Mutating an antibody Fv against a Sutterella FeoA-like protein

The target is a ferrous iron transporter FeoA-like domain-containing protein from Sutterella, or possibly one domain of it: MMNNTPAKTLRRLTDLETGSCASVARIKLDAAEEARLSELGLRPGAEIRRLHGEAGQSILIGVGDGRIGVNFDTAKRIYVF

The starting antibody Fv is: VH: QVQLVQSGAEVKKPGSSVKVSCKASGGSVYNAEISWVRQAPGQGLEWMGWILPALGLKNYAQKFQGRVIITADESSNTAYMELNSLKSEDTAVYYCAKSSVTSSGGFIYLSSFIFDIWGQGTMVTVSS VL: DIVLTQTPLSLPVSLGDQASISCRSSQSVSGSNGVTLVHWYLQKPGQSPKLLIYKVSERASGVPDRFSGSGSGTDFTLKISRVEAEDLGVYFCSQSDGDTGQTFGAGTKLELK

Co-folded model of the target and the binder:
């Protein structure tokens, strides 16, 4: 029951540093948007990496065998550990 | 059928700049990921960087950081690669290439650098 | 970072021969979920490169089934079961980490004896 691992910190995807990995915790988007992201592999439990190539109001994340581009407004509603 | 057509060959002096164009037909540059790859005479391929205009994203290979500028213009459906401070070792054929892209309701899914469409190449010769 | 070593650099063949081209990566590289992002291109004389095989073994659209790709870890192979004249040219392997780097091998020239 006890372990030395620190408790996971819930963060917004926008707070994840470039080059860092994370696990998707929650997606606070409408049902249609969440379903579309899930079809692309972005769902709770997915392992992701915030990729390089940031400019302006968008970020790029590595998921599965590809990459997903999301704007910051969407990324602010995605939570990771 | 998507095609990428590049500007014509150029001869440049050391220290100058070149700007190569890559015009798309049968598809949109704005909604594509366009990479630039060069090939020196008798040599292999070298990736230089990419742009994804719809998201305002770009990245450059470390070797070219500070010398390369990759842009796109939606109204002309054209991507551009500008290489500054040219040296003789920059003599090469420069290609634009498109990665596989899927759009789904405002989300863009990109293949991881699978270049399925290539321009015809632009020879840039740098000599004194 | 990643170096791709292709062997042989030149492969003389007769039409109808089998051909085998090796691509060795200096280290095992995966995309963000462990997928192997090794691809093969053919550059015919006077032409731009064209995609043949992606993700180790998947044939691109319109590529005949005489082309096959295989491999894992650091060792990858492209095979041509029966070489035709249209197959002559330079074959490049590539590898991607899915993010910042794309690396190409130096190429293997498939040419007539």
């Amino acid at each position: 029951m006890m372990n030395n691992t620190p408790a996971k910190t819930l963060r917004r995807l926008t707070d994840l540093e470039t080059g860092s990995c994370a696990s998707v915790a929650r997606i606070k988007l409408d049902a249609a948007e969440e379903a579309r992201l899930s079809e692309l592999g972005l769902r709770p439990g997915a392992e992701i990496r915030r990729l390089h190539g940031e400019a302006g109001q968008s970020i790029l994340i590595g998921v599965g065998d590809g990459r997903i581009g999301v704007n910051f407004d969407t990324a602010k509603r995605i939570y990771v550990f | 059928q998507v095609q990428l057509v590049q500007s014509g060959a150029e001869v440049k002096k050391p220290g100058s700049s070149v700007k190569v164009s890559c015009k798309a037909s049968g598809g949109s540059v704005y909604n594509a990921e366009i990479s630039w790859v060069r090939q020196a005479p008798g040599q292999g391929l070298e990736w230089m960087g990419w742009i994804l205009p719809a998201l305002g994203l770009k990245n450059y290979a470390q070797k070219f950081q500070g010398r390369v500028i990759i842009t796109a213009d939606e109204s002309s459906n054209t991507a551009y690669m500008e290489l500054n401070s040219l040296k003789s070792e920059d003599t090469a054929v420069y290609y634009c290439a498109k990665s596989s892209v899927t759009s789904s309701g405002g989300f863009i899914y990109l293949s991881s650098f699978i270049f399925d469409i290539w321009g015809q190449g632009t020879m840039v010769t740098v000599s004194s | 970072d990643i170096v791709l070593t292709q062997t042989p650099l030149s492969l003389p063949v007769s039409l109808g021969d089998q051909a085998s081209i090796s691509c060795r990566s200096s280290q095992s590289v995966s995309g963000s979920n462990g997928v192997t992002l090794v691809h093969w291109y053919l550059q015919k004389p006077g032409q731009s490169p064209k995609l043949l095989i992606y993700k180790v073994s998947e044939r691109a659209s319109g590529v005949p089934d005489r082309f096959s790709g295989s491999g894992s870890g650091t060792d990858f192979t492209l095979k041509i079961s029966r070489v035709e004249a249209e197959d002559l040219g330079v074959y490049f392997c590539s590898q991607s980490d899915g993010d910042t780097g794309q690396t190409f091998g130096a190429g293997t020239k498939l040419e007539l004896k």

Numbering runs sequentially along each chain rather than by an antibody scheme, and residues without a chain label belong to the target. All structures and changes in binding here come from computation, not from experiment.

The site spans a helix, several strands and their connecting loops. Heavy-chain CDR-H3 pairs its backbone with R67 and G69 on one strand, while heavy-chain F107 and Y109 reach the helix around L37 and L40. CDR-H2 covers S58 and L60, and the light chain meets G64, D65 and H52. Each variant is made from, and compared with, the best design so far, called the template.

1. Two heavy-chain mutations, L to F at position 55 and Y to H at position 109, give a variant that is inferior by the score. The phenylalanine reaches V70 but loses a backbone hydrogen bond to S58. The histidine keeps L40 but gives up G66 and the hydrogen bond to D65. Either mutation could be responsible.

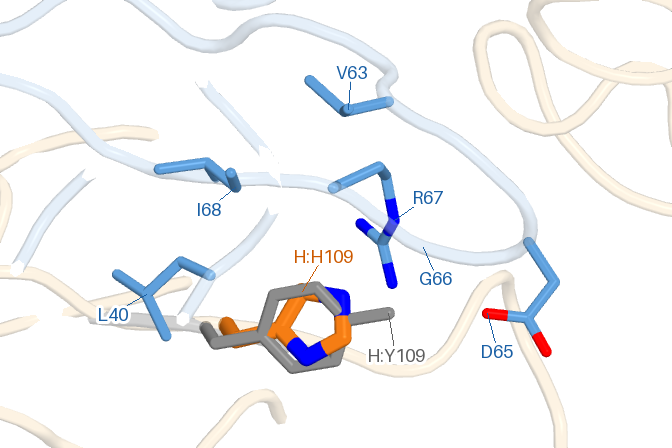
Heavy-chain Y to H at position 109 near L40, D65 and G66, with the old side chain gray, the new one orange and target residues blue. The close-ups each come from a single predicted structure, whose polar contacts are dashed; the discussion ignores those that don't recur across predictions.

2. Light-chain N to V at position 33 and G to V at position 34 are together superior by the score. The asparagine rested on G64, and the glycine had no lasting contact. Now light-chain V33 lies against C21, E47 and I48, and light-chain V34 against R49 and G62. Burying more strand surface probably helps, and both mutations enter the template.

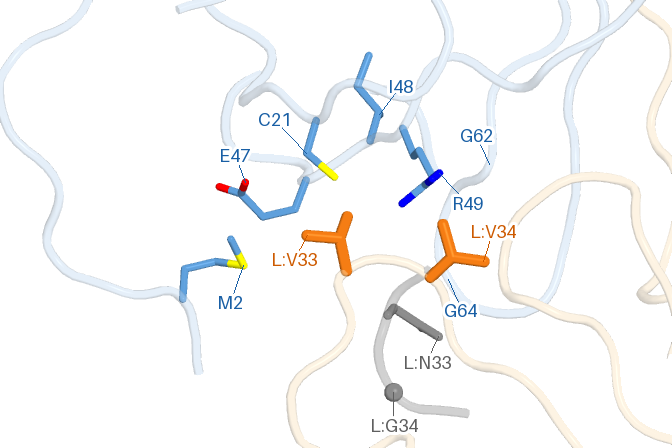
Light-chain valines at positions 33 and 34, with C21, E47, I48, R49 and G62.

3. Light-chain V to K at position 35 leaves the score about level, and the template stands. Lysine packs less against G64 but keeps the backbone hydrogen bond to it and the contact with D65. No salt bridge appears, despite the opposite charges.

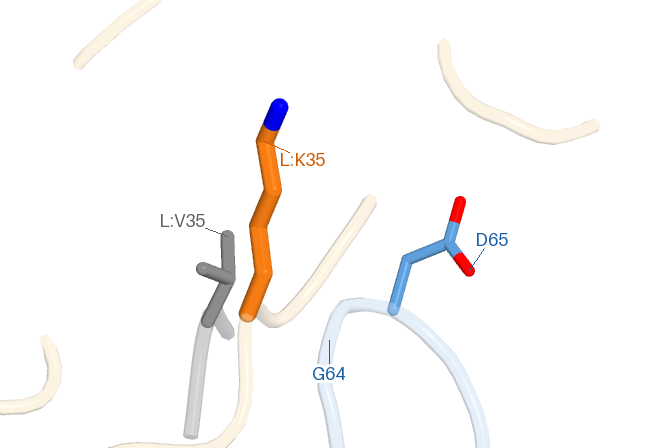
Light-chain V to K at position 35, beside G64 and D65.

4. With heavy-chain Y to W at position 109 and light-chain G to Y at position 98, the variant is inferior by the score. Tryptophan keeps L40 and trades G66 for I68, while the new tyrosine leans on L51 and R67. Elsewhere, heavy-chain F107 loses V70 and light-chain D99 loses L51, suggesting that the added bulk displaces neighbours.

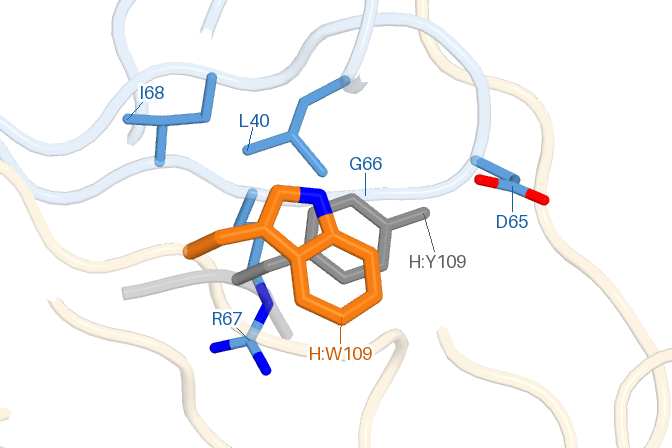
Heavy-chain Y to W at position 109, near L40, G66 and I68.

5. Heavy-chain L to I at position 110, paired with light-chain G to D at position 31, proves superior by the score, and both are kept. The isoleucine meets L40, whereas leucine lay against R67 and bonded to its backbone. The aspartate forms a salt bridge with R49 where glycine had no regular partner. This variant cannot separate their contributions.

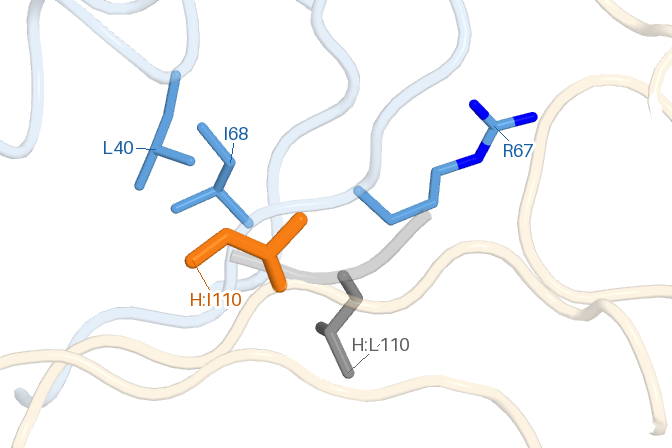
Heavy-chain L to I at position 110 near L40, R67 and I68, with the old binder laid onto the new pose.

6. Changing V to A at both light-chain positions 33 and 34 makes the design far inferior by the score. Packing against C21, E47, I48 and G62 disappears, R49 is only grazed, and the pose shifts. Single methyl groups seem too small to anchor the loop on these strands.

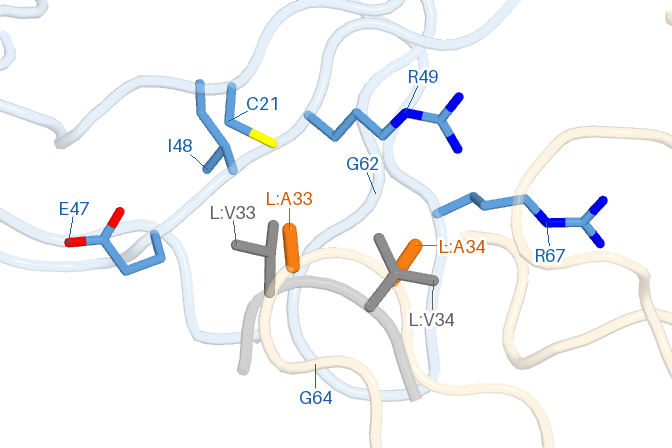
Light-chain V to A at positions 33 and 34, facing C21, E47, I48, R49 and G62.

7. This variant combines heavy-chain S to E at position 104 with light-chain V to A at position 34 and T to S at position 36, and is inferior by the score. Glutamate turns a hydrogen bond with R36 into a salt bridge, and the new serine, like the threonine, hardly meets the target. Alanine keeps G62 and bonds to the G64 backbone but loses R49, as does light-chain D31. Reduced cover of R49 is a plausible cause.

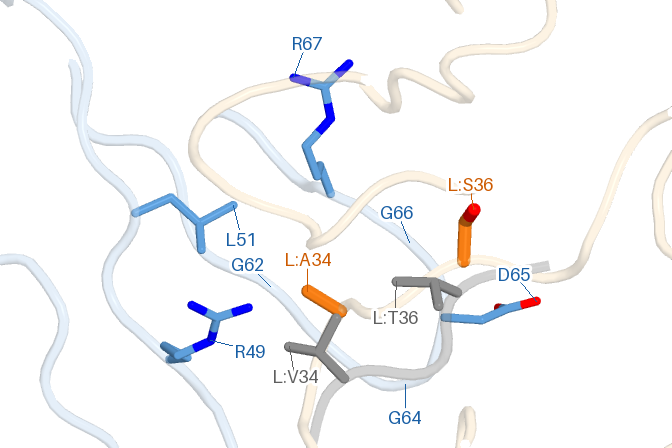
Light-chain V to A at position 34 and T to S at position 36, near R49, G62 and D65.

8. The score hardly moves with light-chain D to N at position 31 and V to E at position 35, so neither is kept. Asparagine loses the R49 salt bridge, which therefore looks dispensable. Glutamate puts a like charge near D65 but preserves the backbone bond to G64.

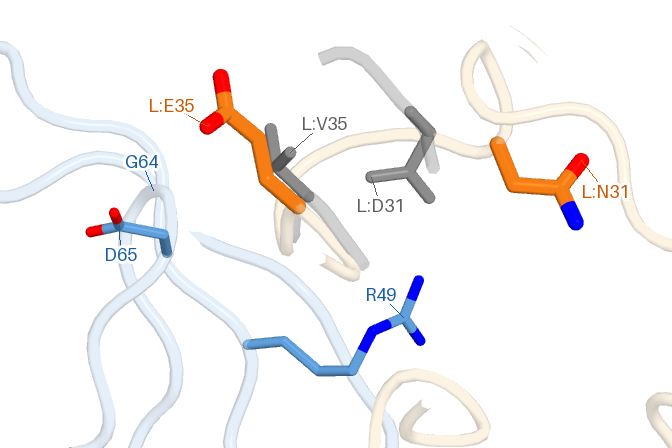
Light-chain D to N at position 31 and V to E at position 35, with R49, G64 and D65.

9. Heavy-chain K to N at position 58 and S to T at position 111, with light-chain D to N at position 31, roughly tie with the template, which stays. Both heavy-chain residues keep their backbone bonds and add packing, on E54 and R67 respectively. The R49 salt bridge again goes without an evident net cost.

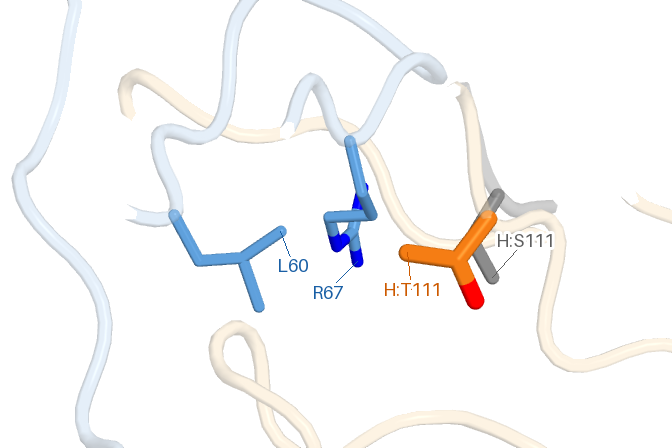
Heavy-chain S to T at position 111, beside L60 and R67.

10. Heavy-chain G to N at position 106 joins light-chain L to F at position 37 and D to S at position 99 in a variant superior by the score. Unlike the glycine, asparagine hydrogen-bonds to N71 and touches T74. Phenylalanine keeps leucine's contact with D65, while serine gives up aspartate's bonds to H52 and R67. Heavy-chain F107 also moves from N71 onto R36 and L37. All three mutations carry forward, with their individual effects unresolved.

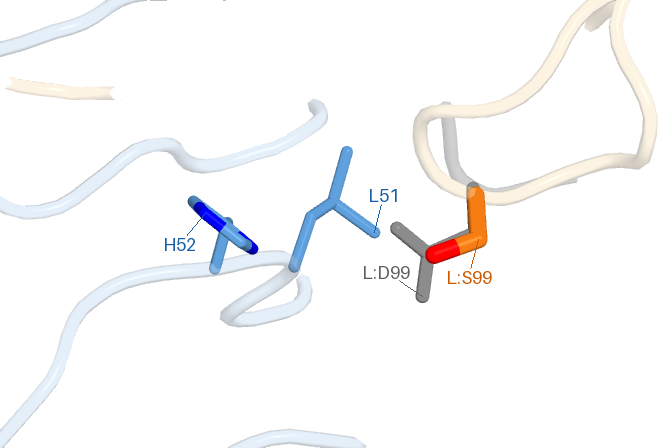
Light-chain D to S at position 99, near L51 and H52.

11. Heavy-chain F to Q at position 113 scores about the same and is not adopted. Glutamine lies against R67 as the ring did, so an aromatic group seems unnecessary. Heavy-chain N106 loses its hydrogen bonds to N71, which cautions against crediting them for the previous gain.

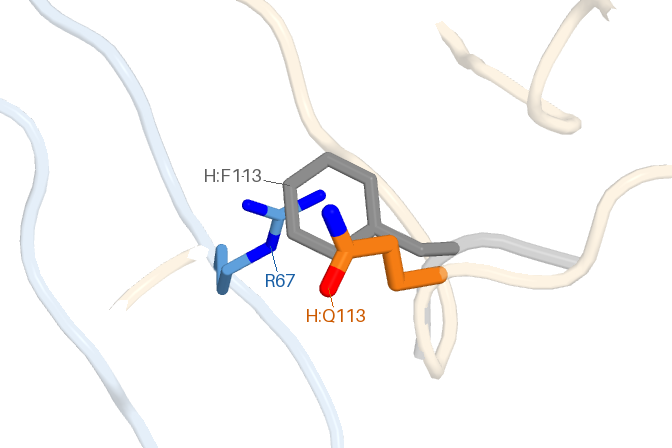
Heavy-chain F to Q at position 113, next to R67.

12. Heavy-chain K to T at position 58 is neutral by the score, leaving the template as it is. Both residues bond to H52 through their backbone, which probably makes the side chain unimportant.

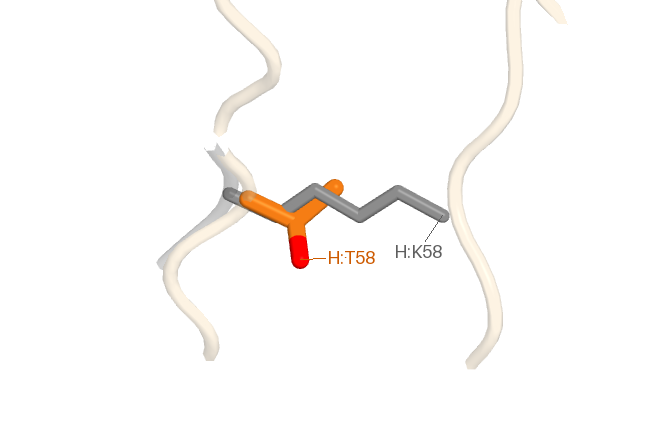
Heavy-chain K to T at position 58, with no target residue close enough to draw.

13. Light-chain V to L at position 33 and S to T at position 96 come out inferior by the score. Leucine retains only C21, losing E47, I48, R49 and the backbone bond to G64. Threonine, like serine, merely brushes R67. The likelier cause is that the longer leucine cannot sit where compact, beta-branched valine does.

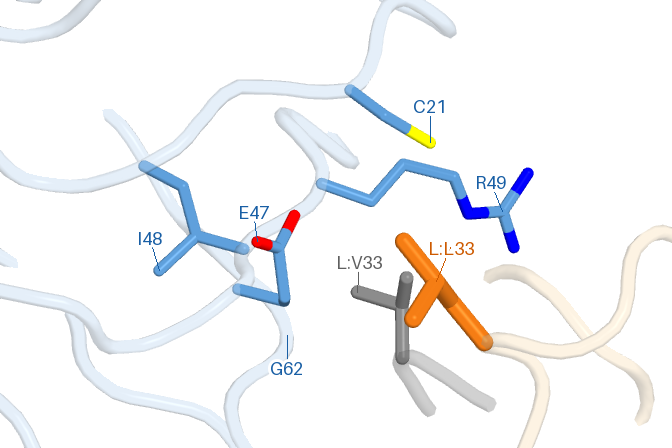
Light-chain V to L at position 33, with C21, E47, I48 and R49.

14. Heavy-chain F to W at position 107 is superior by the score and joins the template. Tryptophan loses I68 but keeps R36, L37, L40 and V70, and adds a hydrogen bond to E33. Its indole offers a broad nonpolar face and an NH donor, which appears to suit a hydrophobic patch with an acidic rim.

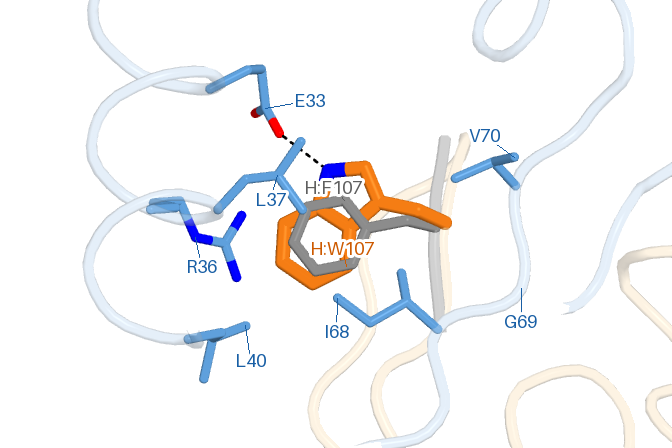
Heavy-chain F to W at position 107, among E33, R36, L37, L40 and V70.

15. Light-chain S to L at position 99 makes little difference to the score and is left out. The weakly engaged position gains a backbone hydrogen bond to R67, but light-chain T100 loses H52, perhaps offsetting it.

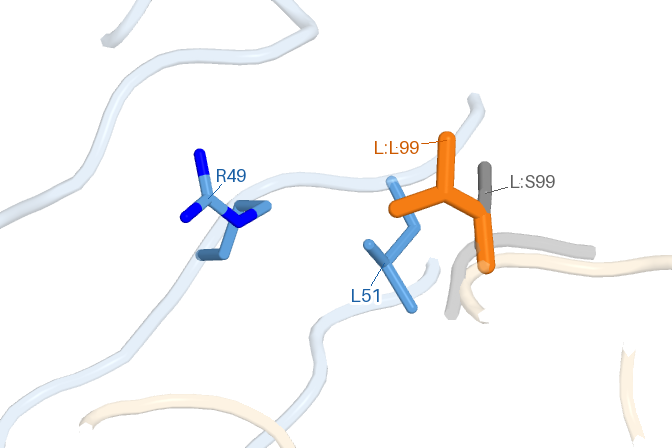
Light-chain S to L at position 99, near R49 and L51.

16. After heavy-chain I to L at position 108, the design is inferior by the score. The backbone bond to G69 survives, although heavy-chain F113 leaves R67. These contacts do not clearly explain the result; isoleucine's beta-branching may better support the extended backbone needed for strand pairing.

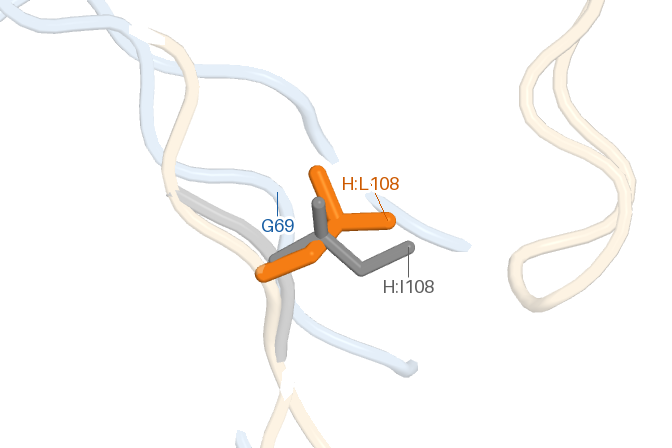
Heavy-chain I to L at position 108, beside G69.

17. Heavy-chain K to T at position 58 and G to P at position 105, plus light-chain G to P at position 98, score on a par with the template and are not retained. Threonine here lacks lysine's backbone bond to H52. Both prolines, like the glycines, only skim the target, so the loops apparently tolerate stiffening at these points.

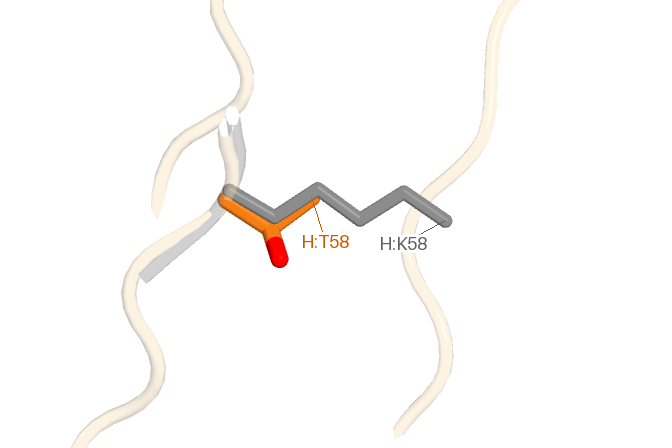
Heavy-chain K to T at position 58, with no target residue within drawing range.

18. Heavy-chain S to G at position 100 leaves the score essentially unchanged, and the template stands. Neither residue makes a lasting contact with the target.

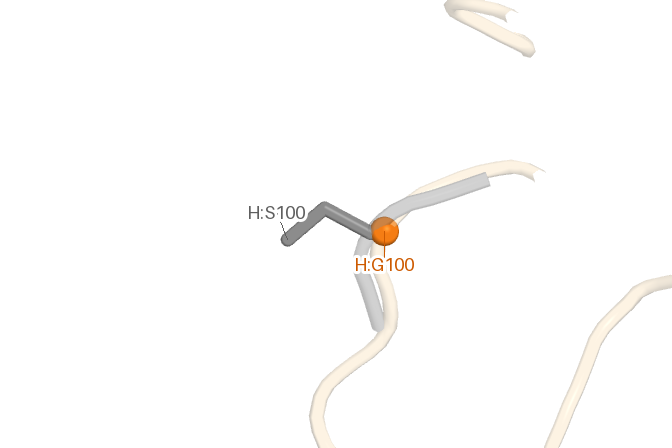
Heavy-chain S to G at position 100, with no target residue near enough to show.

The best design is variant 14, which is far superior to the start by the score and has a confidently predicted interface. It carries heavy-chain N106, W107 and I110 and light-chain D31, V33, V34, F37 and S99.

Its sequence is: VH: QVQLVQSGAEVKKPGSSVKVSCKASGGSVYNAEISWVRQAPGQGLEWMGWILPALGLKNYAQKFQGRVIITADESSNTAYMELNSLKSEDTAVYYCAKSSVTSSGNWIYISSFIFDIWGQGTMVTVSS VL: DIVLTQTPLSLPVSLGDQASISCRSSQSVSDSVVVTFVHWYLQKPGQSPKLLIYKVSERASGVPDRFSGSGSGTDFTLKISRVEAEDLGVYFCSQSDGSTGQTFGAGTKLELK

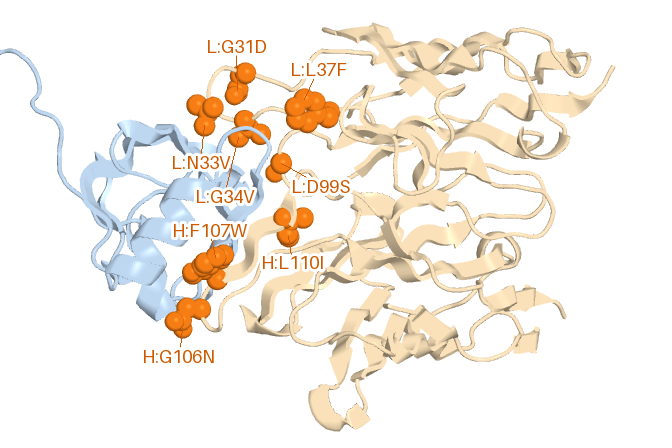
The whole final complex, with the target pale blue, the binder pale orange and side chains that differ from the start as orange spheres.

The predictions favor a binder with two well-fitted nonpolar anchors. One is heavy-chain W107, covering R36, L37, L40 and V70 while hydrogen-bonding to E33; it is the only gain traced to a single mutation. The other is light-chain V33 and V34, compact branched side chains on the strands around C21, R49 and G62. Between them, CDR-H3 pairs with the backbone of D65, R67, G69 and N71, with isoleucine favored over leucine at heavy-chain position 108 and heavy-chain Y109 resting on L40.

Added salt bridges seem to matter less to predicted binding, and light-chain positions 31 and 35 and heavy-chain positions 58, 100 and 113 tolerate the alternatives tried on their templates, apart from glycine at light-chain position 31, whose effect is never isolated. The predictions argue most strongly against shrinking both light-chain valines to alanine. Less certainly, because other mutations accompany them, they also disfavor leucine at light-chain position 33 and histidine or tryptophan at heavy-chain position 109.